# Mutating a helical minibinder against a COQ10 START domain protein

A lysine on one of the target's helices stands out at this site: it meets the starting binder through nonpolar packing, backbone hydrogen bonds and a salt bridge all at once. The target is a coenzyme Q-binding protein COQ10 START domain-containing protein from an Armatimonadota bacterium, possibly a single domain of it. The binder has 65 residues and three helices.

Target sequence: MPKVESSIIIKGDIDKVFECARDIERFPEYMPDVKEVTVLERDGDRVVSEWTAYIPDFKMTVKWVEEDIWNKDAYTCEFKLIKGDYAAYSGKWTFSKVEDGTKFDSVVEYEYEVPLIGSLIKGLVQRKVQENVDQILIGVKRRVEESS

Starting binder: NNKPLMMPEIFLILKSLAKLAKLIKKSSGDKKKKYKKIIKQMIKAFAKDDHKSLFKLIKKTFKLQ

A model of the two together, with the target as the first chain:
Amino acid sequence: MPKVESSIIIKGDIDKVFECARDIERFPEYMPDVKEVTVLERDGDRVVSEWTAYIPDFKMTVKWVEEDIWNKDAYTCEFKLIKGDYAAYSGKWTFSKVEDGTKFDSVVEYEYEVPLIGSLIKGLVQRKVQENVDQILIGVKRRVEESS
Amino acid sequence: NNKPLMMPEIFLILKSLAKLAKLIKKSSGDKKKKYKKIIKQMIKAFAKDDHKSLFKLIKKTFKLQ
């Protein structure tokens, strides 16, 4: 199963960083393509949310549903796509205290199938998924550091 | 600046490429050449984060038989 990893250092206290990342309904404030995040279910540390994005150049609204399992004691979030037009993705966010602030790690696994040309585009797909994951971490960093 | 693609956009591109690949398997002659050309264009646009070209190619692909 294809996998990408990303890591960033955020200037901020780990509790503040974690709570900012967990406040998913405010993601539209700093991820401009994300129009709305609506919590559908909240059962303790399990959160199910519907994400809505508007892609101006595609003139499309895209919706998906993600399940998040938060763990404050471990400073983690395990997430997976549970409803959308795609195979699957899942991953884990991990926050840890470091000398320069908070380390934010992301691991994402994804699955797709394209006949005939799948192997030819594998590297391109991985690069695009990597770029997407990196931008999410950069967005969280920006939000935390600008709100300080 | 061509913004990085969102995960749903990436997967929509992959779904479109998969449809084209399946069409190539069932086709010959000019139709096969047409589908290969669209794949080449989509891979190029995908590599460049060319959202406008990707949208046109995806829309075109979902109209194919």
């Amino acid at each position: 199963m294809p996998k990408v990893e990303s890591s960033i250092i955020i200037k901020g206290d780990i509790d503040k960083v974690f709570e900012c990342a967990r406040d998913i309904e405010r993601f539209p404030e700093y991820m401009p393509d994300v129009k709305e995040v609506t919590v559908l279910e909240r059962d303790g540390d399990r959160v199910v949310s519907e994400w809505t994005a508007y892609i101006p150049d595609f003139k499309m609204t895209v919706k998906w549903v993600e399940e998040d399992i938060w763990n404050k004691d471990a400073y983690t979030c395990e997430f997976k796509l549970i409803k959308g037009d795609y195979a699957a993705y899942s991953g884990k966010w991990t926050f840890s205290k470091v000398e320069d602030g908070t380390k934010f790690d992301s691991v994402v696994e994804y699955e797709y199938e394209v006949p005939l040309i799948g192997s030819l585009i594998k590297g391109l797909v991985q690069r695009k998924v990597q770029e997407n994951v990196d931008q999410i971490l950069i967005g969280v960093k920006r939000r935390v550091e600008e709100s300080s | 600046n061509n913004k990085p693609l969102m995960m749903p956009e990436i997967f929509l591109i992959l779904k479109s490429l998969a449809k084209l690949a399946k069409l190539i398997k069932k086709s010959s002659g000019d139709k096969k050449k047409k589908y290969k050309k669209i794949i080449k264009q989509m891979i190029k646009a995908f590599a460049k984060d060319d959202h406008k070209s990707l949208f046109k190619l995806i829309k075109k692909t979902f109209k194919l038989q």

All structures and changes in binding here come from computation, not measurement. Each design is compared with its parent, the best design so far. Mutations are always in the binder, and the partners they touch belong to the target.

## Design 1: proline 4 to histidine, methionine 6 to histidine

In the binder's opening loop, Pro4 rests on target Glu131 and Gln135, and Met6 on Asp33 and Ala53. The pair of mutations is predicted to be harmful. His4 keeps only Gln135 and His6 only Asp33, so these polar rings may fit less snugly.

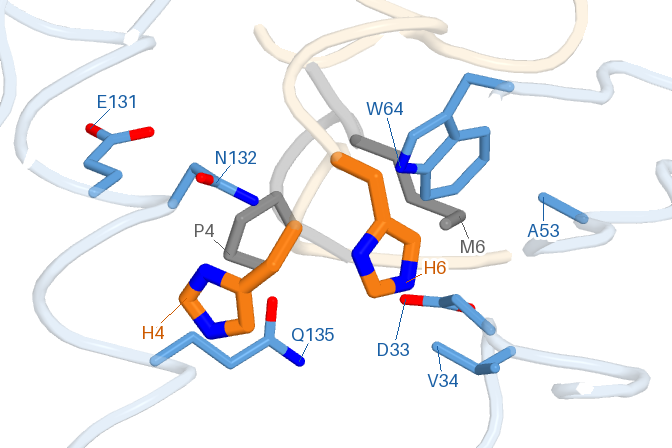
Histidines 4 and 6 near target Asp33, Ala53, Glu131 and Gln135, with old side chains gray, new ones orange and target residues blue. Throughout, dashed lines are the polar contacts of just the one model drawn; some don't hold up in repeat predictions, and the text doesn't count them.

## Design 2: glutamate 9 to leucine, isoleucine 58 to leucine

Glu9, in helix 1, lies against target Ile55 and Phe58, and the binder's Ile58, in helix 3, also touches that phenylalanine. By the model, this design is about as likely to bind as the parent, which stays. Leu9 trades Phe58 for Val62 and Leu58 moves to Met60, apparently exchanging comparable nonpolar contacts.

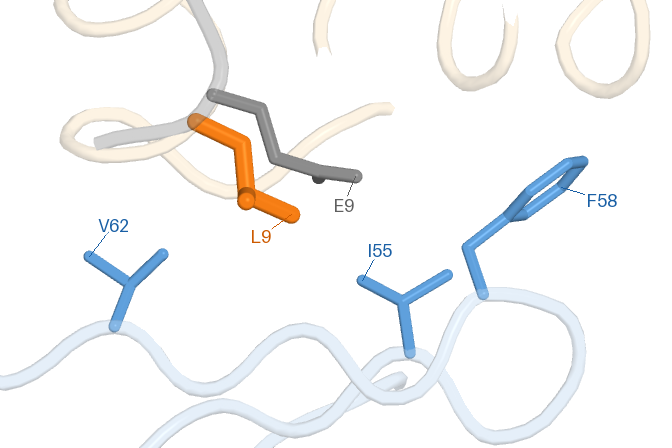
Glutamate 9 to leucine, with target Ile55, Phe58 and Val62.

## Design 3: phenylalanine 11 to isoleucine, alanine 47 to glutamate, aspartate 49 to histidine

Phe11 in helix 1 meets target Tyr86. Ala47 in helix 2 touches Leu124 and hydrogen-bonds through the backbone to Lys128, which forms a salt bridge with the binder's Asp49. The set is predicted to be very harmful. Ile11 and Glu47 preserve the old contacts, while His49 reduces the salt bridge to a hydrogen bond. Losing that charge pair or the aromatic ring could contribute.

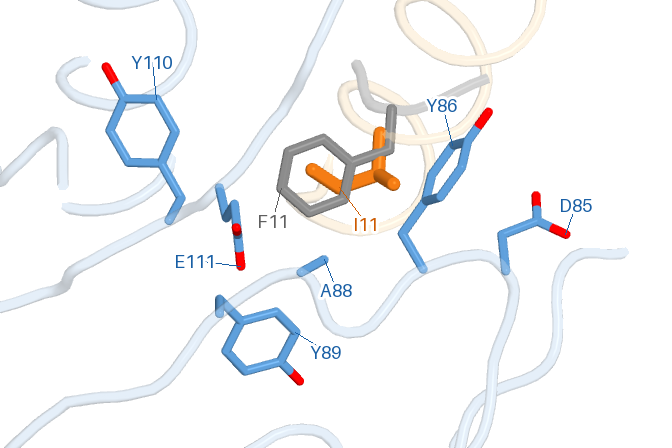
Phenylalanine 11 to isoleucine, near target Tyr86, Ala88 and Tyr89.

## Design 4: alanine 47 to aspartate, aspartate 49 to asparagine

Ala47 sits by target Leu124 and Lys128. Asp49, in the following loop, pairs with Lys128 but also lies near the like-charged Glu131. This design is more likely to bind, by the model, and becomes the parent.

Asp47 keeps alanine's contacts and adds a salt bridge to Arg127, while Asn49 hydrogen-bonds to both Lys128 and Glu131. Moving the negative charge probably relieves a repulsion while still supplying a charge pair. Evidently the salt bridge at 49 is not essential in itself.

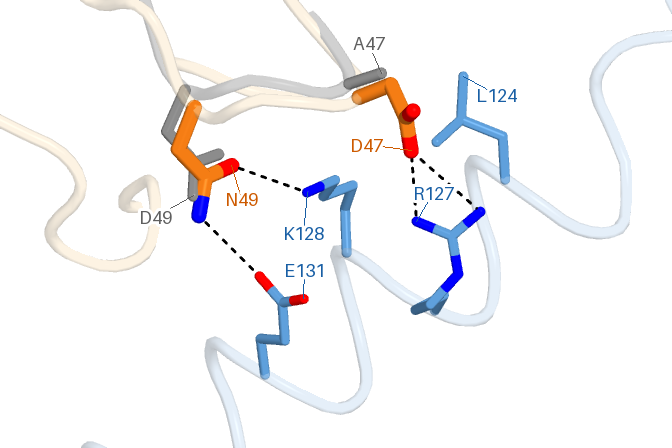
Aspartate 47 and asparagine 49 with target Leu124, Arg127, Lys128 and Glu131.

## Design 5: leucine 5 to isoleucine, alanine 21 to phenylalanine

Leu5 makes a backbone hydrogen bond to target Asn132, and Ala21 in helix 1 nestles against Pro115 and Leu116. The model makes binding much less likely. Ile5 retains its bond, but Phe21 leaves Pro115 for Ile117, and binder Leu14 and Ile24 lose contacts with the same target loop. The ring may push that loop away.

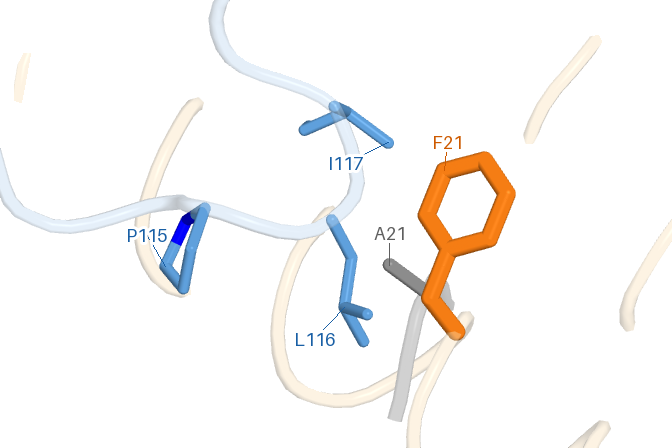
Alanine 21 to phenylalanine, beside target Pro115, Leu116 and Ile117.

## Design 6: lysine 3 to proline, proline 8 to lysine, phenylalanine 46 to arginine

Lys3 pairs with target Asp33, Pro8 in helix 1 sits on Val62 and Trp64, and Phe46 in helix 2 covers Leu124 and Lys128. Together the mutations are predicted to be very harmful. The binder docks differently, with Pro3 near Phe79, Lys8 paired with Asp33 and Arg46 on Leu120. Charging two nonpolar contact points plausibly undoes the original fit.

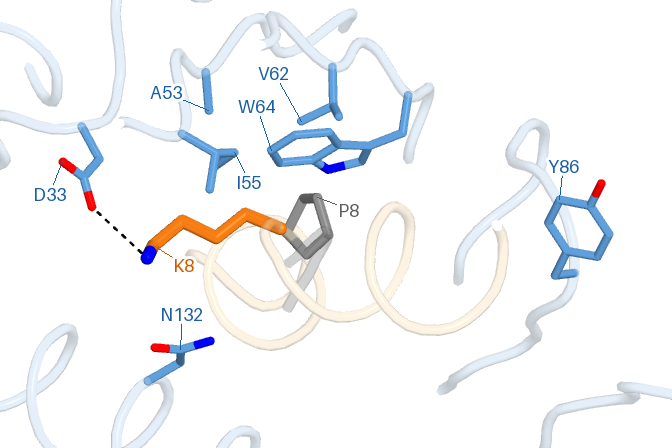
Proline 8 to lysine, with target Asp33, Ile55, Val62 and Trp64.

## Design 7: isoleucine 10 to phenylalanine, isoleucine 24 to leucine

Both sit in helix 1, Ile10 against target Lys128 and Val129, and Ile24 against Leu116. This design is far less likely to bind, by the model. Phe10 keeps both partners, but binder Met7 loses Val129, and Leu24 has no lasting contact. Crowding at 10 or looser packing on the target loop could be responsible.

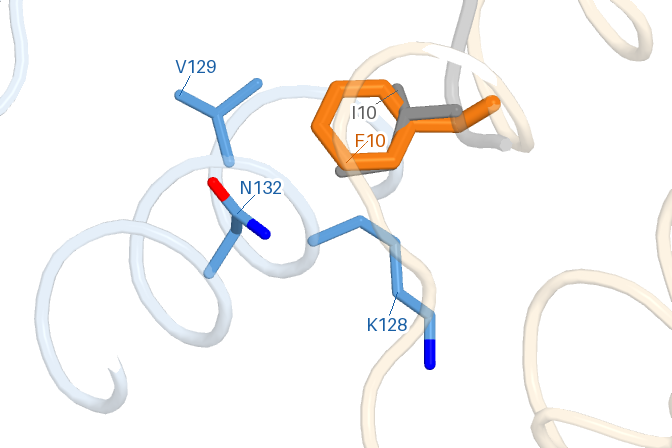
Isoleucine 10 to phenylalanine, near target Lys128, Val129 and Asn132.

## Design 8: isoleucine 10 to phenylalanine, alanine 18 to arginine

Ile10 contacts target Lys128 and Val129, while Ala18, two turns along, touches Val114. The predicted harm is large. Phe10 adds Val125, and Arg18 leaves Val114 for Pro115 and a hydrogen bond to the Glu113 backbone. Binder Met7 again loses Val129, suggesting that the ring displaces a neighbor, although Phe10 is not tested alone.

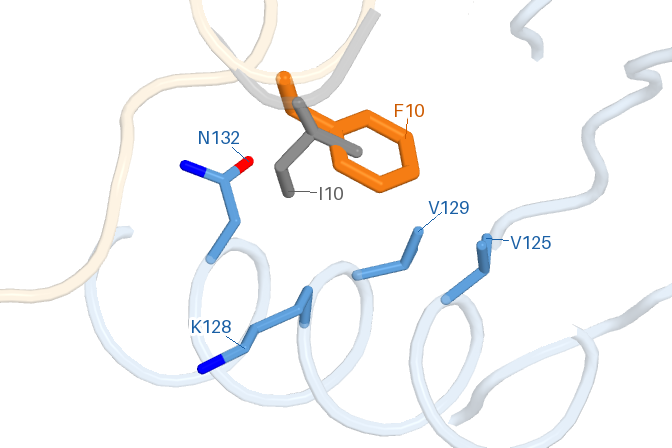
Isoleucine 10 to phenylalanine, with target Val125, Lys128, Val129 and Asn132.

## Design 9: lysine 3 to glutamate, methionine 6 to tryptophan, leucine 54 to glycine

Lys3 and Met6 both meet target Asp33, Met6 also reaches Ala53, and Leu54 in helix 3 leans on Phe58. Binding becomes much less likely, by the model. Trp6 finds a nonpolar cluster including Met31, Trp64 and Ile136, but Glu3 has no salt bridge and Gly54 loses Phe58. The new packing seems unable to offset the losses.

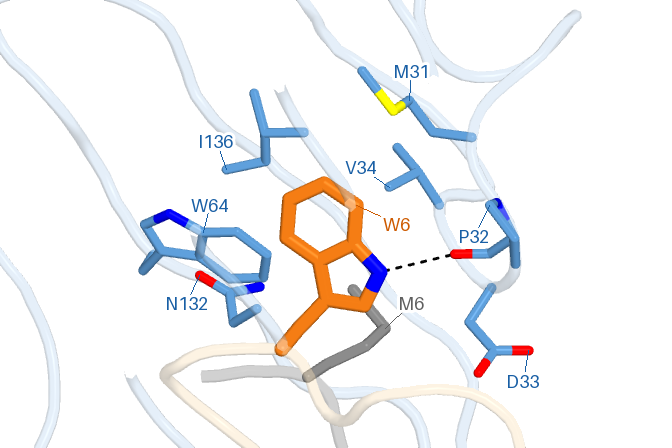
Methionine 6 to tryptophan, among target Met31, Val34, Trp64 and Ile136.

## Design 10: asparagine 1 to glutamate, phenylalanine 11 to leucine, leucine 14 to phenylalanine

Asn1 grazes target Asp57. In this parent Phe11 spans Tyr86, Ala87 and Tyr89, and Leu14 fits among Tyr112, Val114 and Val125. The combination is predicted to be very harmful. Glu1 makes no stable contact, Leu11 misses Tyr89, and both Phe14 and binder Ala18 lose Val114. Side-chain shape, beyond hydrophobicity, appears to matter along helix 1.

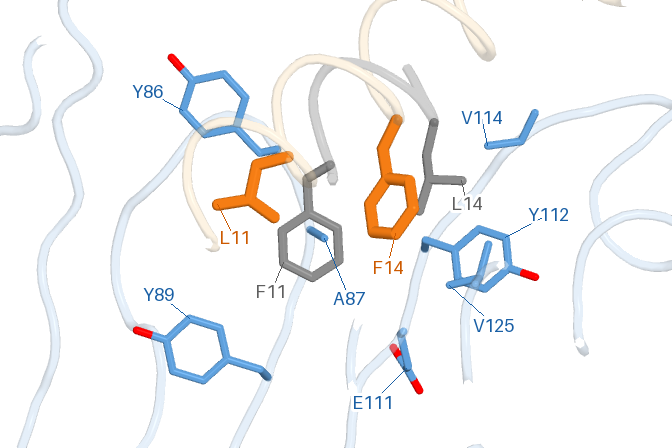
Leucine 11 and phenylalanine 14 with target Tyr86, Tyr89, Tyr112, Val114 and Val125.

## Design 11: lysine 22 to tryptophan, phenylalanine 46 to leucine

Lys22 in helix 1 only brushes target Pro115, whereas Phe46 lies across Leu124 and Lys128. The model rates this design far less likely to bind. Trp22 finds no regular partner. Leu46 keeps its contacts, but binder Asp47 loses its backbone bond to Lys128 and Asn49 its bond to Glu131. The phenyl ring may help position that polar network.

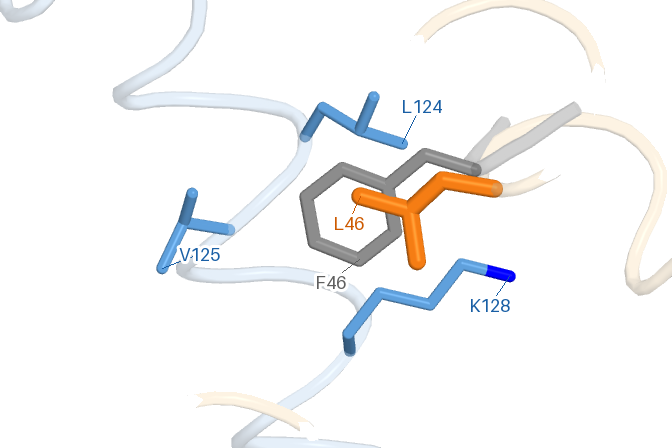
Phenylalanine 46 to leucine, with target Leu124, Val125 and Lys128.

## Design 12: phenylalanine 46 to glutamine, histidine 51 to leucine, phenylalanine 55 to arginine

Phe46 rests on target Leu124 and Lys128. In helix 3, His51 touches Asp57, and Phe55 touches Asp57, Phe58 and Lys59. These mutations are predicted to be very harmful. No reliable binding arrangement emerges, so new contacts cannot be assigned, though the result fits a need for the ring at 46.

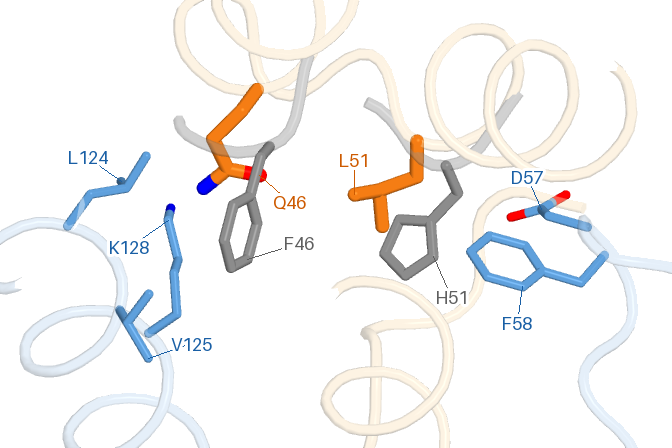
Glutamine 46 and leucine 51, overlaid on the parent's pose near target Asp57, Leu124 and Lys128.

## Design 13: asparagine 1 to serine, lysine 3 to arginine, phenylalanine 55 to glycine

Asn1 skims target Asp57, Lys3 pairs with Asp33, and Phe55 lies along Asp57, Phe58 and Lys59. The set is predicted to be harmless, with no clear gain, so the parent stays. Ser1 has no firm contact, and Arg3 and Gly55 make only faint ones. Both the salt bridge at 3 and the ring at 55 look dispensable.

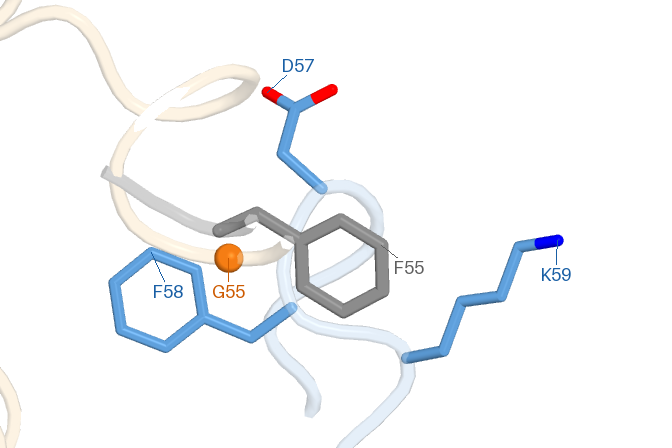
Phenylalanine 55 to glycine, beside target Asp57, Phe58 and Lys59.

## Design 14: lysine 15 to asparagine, leucine 54 to tyrosine

Lys15 in helix 1 just reaches target Asp85, and Leu54 presses on Phe58. By the model, binding is much less likely. Asn15 loses its contact, Tyr54 hardly meets Phe58, and binder Phe11 slips off Tyr89. As with glycine at 54, poorer packing on Phe58 may contribute.

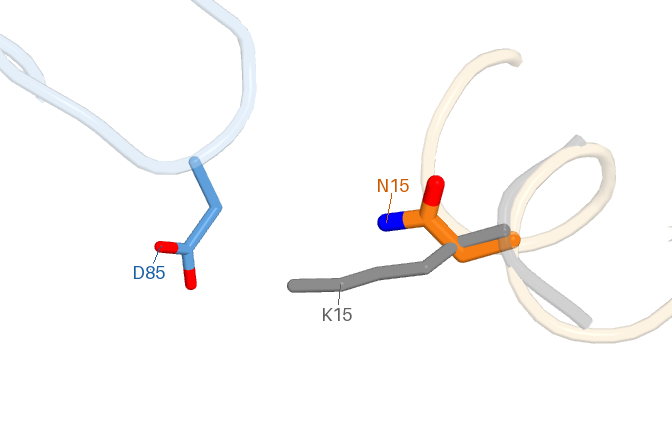
Lysine 15 to asparagine, near target Asp85.

## Design 15: glutamate 9 to lysine, leucine 17 to lysine, asparagine 49 to histidine

Glu9 touches target Ile55 and Phe58 near the like-charged Asp33. Leu17 in helix 1 meets Ile117, and Asn49 bridges Lys128 and Glu131. The predicted effect is severely harmful, and the model cannot place the binder with confidence. Two lysines facing nonpolar surface are plausible causes, as is His49, which also appears in design 3.

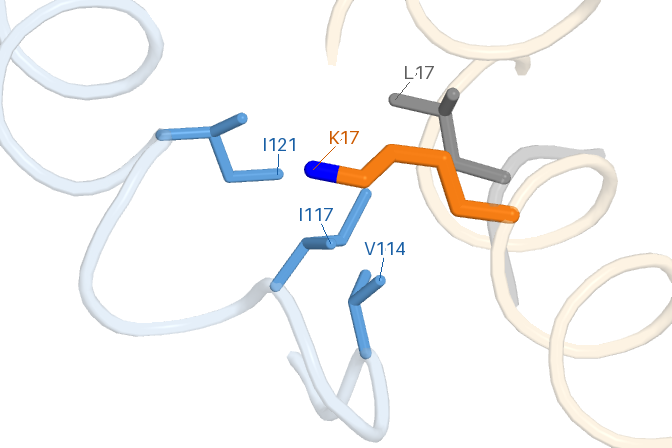
Leucine 17 to lysine, overlaid on the parent's pose near target Val114, Ile117 and Ile121.

## Design 16: proline 8 to leucine, alanine 21 to methionine

Pro8 fits against target Val62 and Trp64, and Ala21 against Pro115 and Leu116. This design is far less likely to bind, by the model. Leu8 gives up Trp64 for Ile55 and Tyr86, and Met21 touches only Ile117. Along with designs 5 and 6, this suggests that both positions need compact side chains.

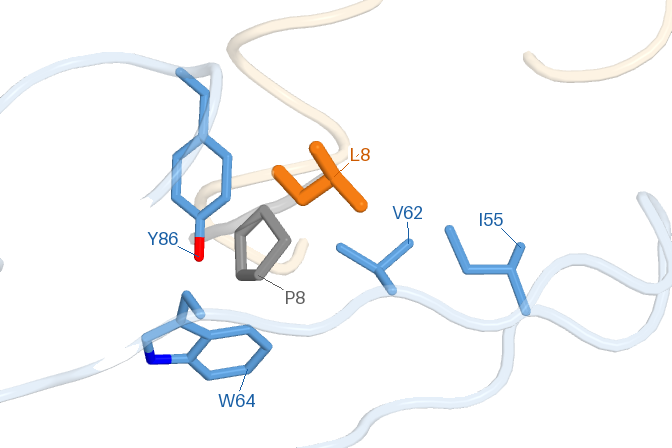
Proline 8 to leucine, with target Ile55, Val62, Trp64 and Tyr86.

## Design 17: glutamate 9 to alanine, leucine 12 to alanine, phenylalanine 55 to glycine

All three touch target Phe58. Glu9 also meets Ile55 and sits near Asp33, Leu12 meets Met60, and Phe55 meets Asp57 and Lys59. The mutations are predicted to be helpful, and this design becomes the parent.

Both alanines keep the packing partners, Gly55 makes only light contact, and binder Ile13 now reaches Phe58. Smaller side chains may let helix 1 settle closer. Removing the repulsion with Asp33 could help too, but Leu9 also removes that charge and design 2 shows no gain. Gly55 brings no evident gain in design 13, which points tentatively to the alanines.

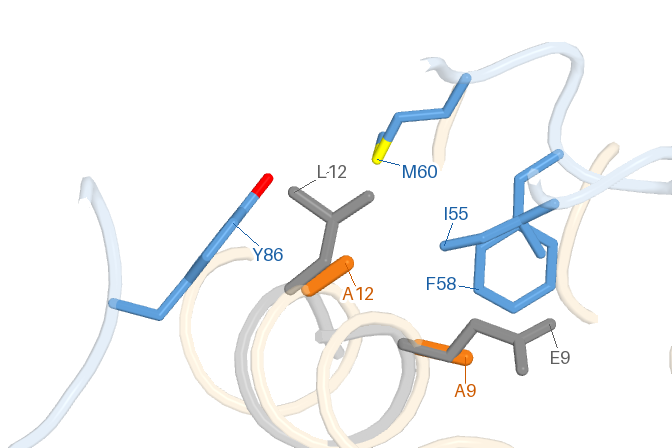
Alanines 9 and 12 with target Ile55, Phe58, Met60 and Tyr86.

## Design 18: methionine 7 to aspartate, leucine 14 to valine, histidine 51 to lysine

Met7 lies on target Val129 and Asn132, Leu14 among Tyr112, Val114 and Val125, and His51 by Asp57. The trio is predicted to be very harmful. Lys51 stays by Asp57, but Asp7 loses Val129 while hydrogen-bonding to Asn132, and Val14 trades Val125 for Tyr86. The binder shifts, losing contacts at Pro4 and Leu5, probably because helix 1 has less nonpolar support.

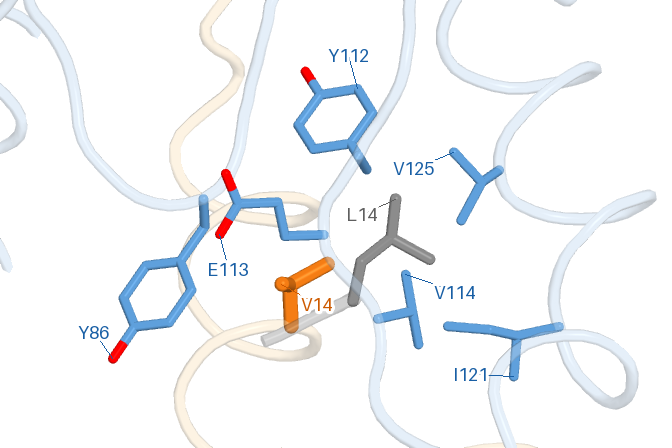
Leucine 14 to valine, with target Tyr86, Tyr112, Val114 and Val125.

## What this target wants from a binder

Design 17 is the best overall, with a confidently modelled interface, and is predicted to be far more likely to bind than the start. It carries Asp47 and Asn49 from design 4, plus Ala9, Ala12 and Gly55.

Final binder: NNKPLMMPAIFAILKSLAKLAKLIKKSSGDKKKKYKKIIKQMIKAFDKNDHKSLGKLIKKTFKLQ

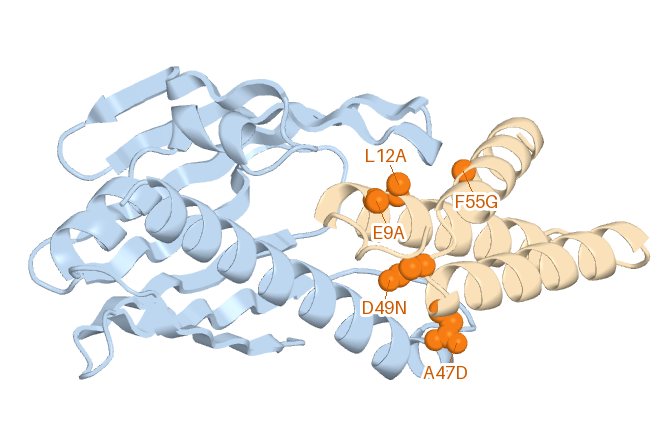
The final complex, with the target pale blue, the binder pale orange and the mutated side chains as orange spheres.

Mutations come in groups, so each preference is an inference. The predictions favor a closely fitted nonpolar helix 1: Met7 and Ile10 on target Val129, Phe11 on Tyr86, Leu14 among Tyr112, Val114 and Val125, and Leu17 on Ile117. They favor compact residues between these, with Pro8 on target Trp64, alanines 9 and 12 on Phe58, and alanines 18 and 21 against the Val114 to Leu116 loop. In helix 3, leucine suits position 54, while 55 needs no side chain.

Around target Lys128, the predictions favor an aromatic Phe46, an acidic Asp47 facing Arg127, and a neutral Asn49 that bonds to both Lys128 and Glu131. They disfavor charges on the nonpolar face, extra bulk at binder positions 8, 10, 18 and 21, and histidine at 49.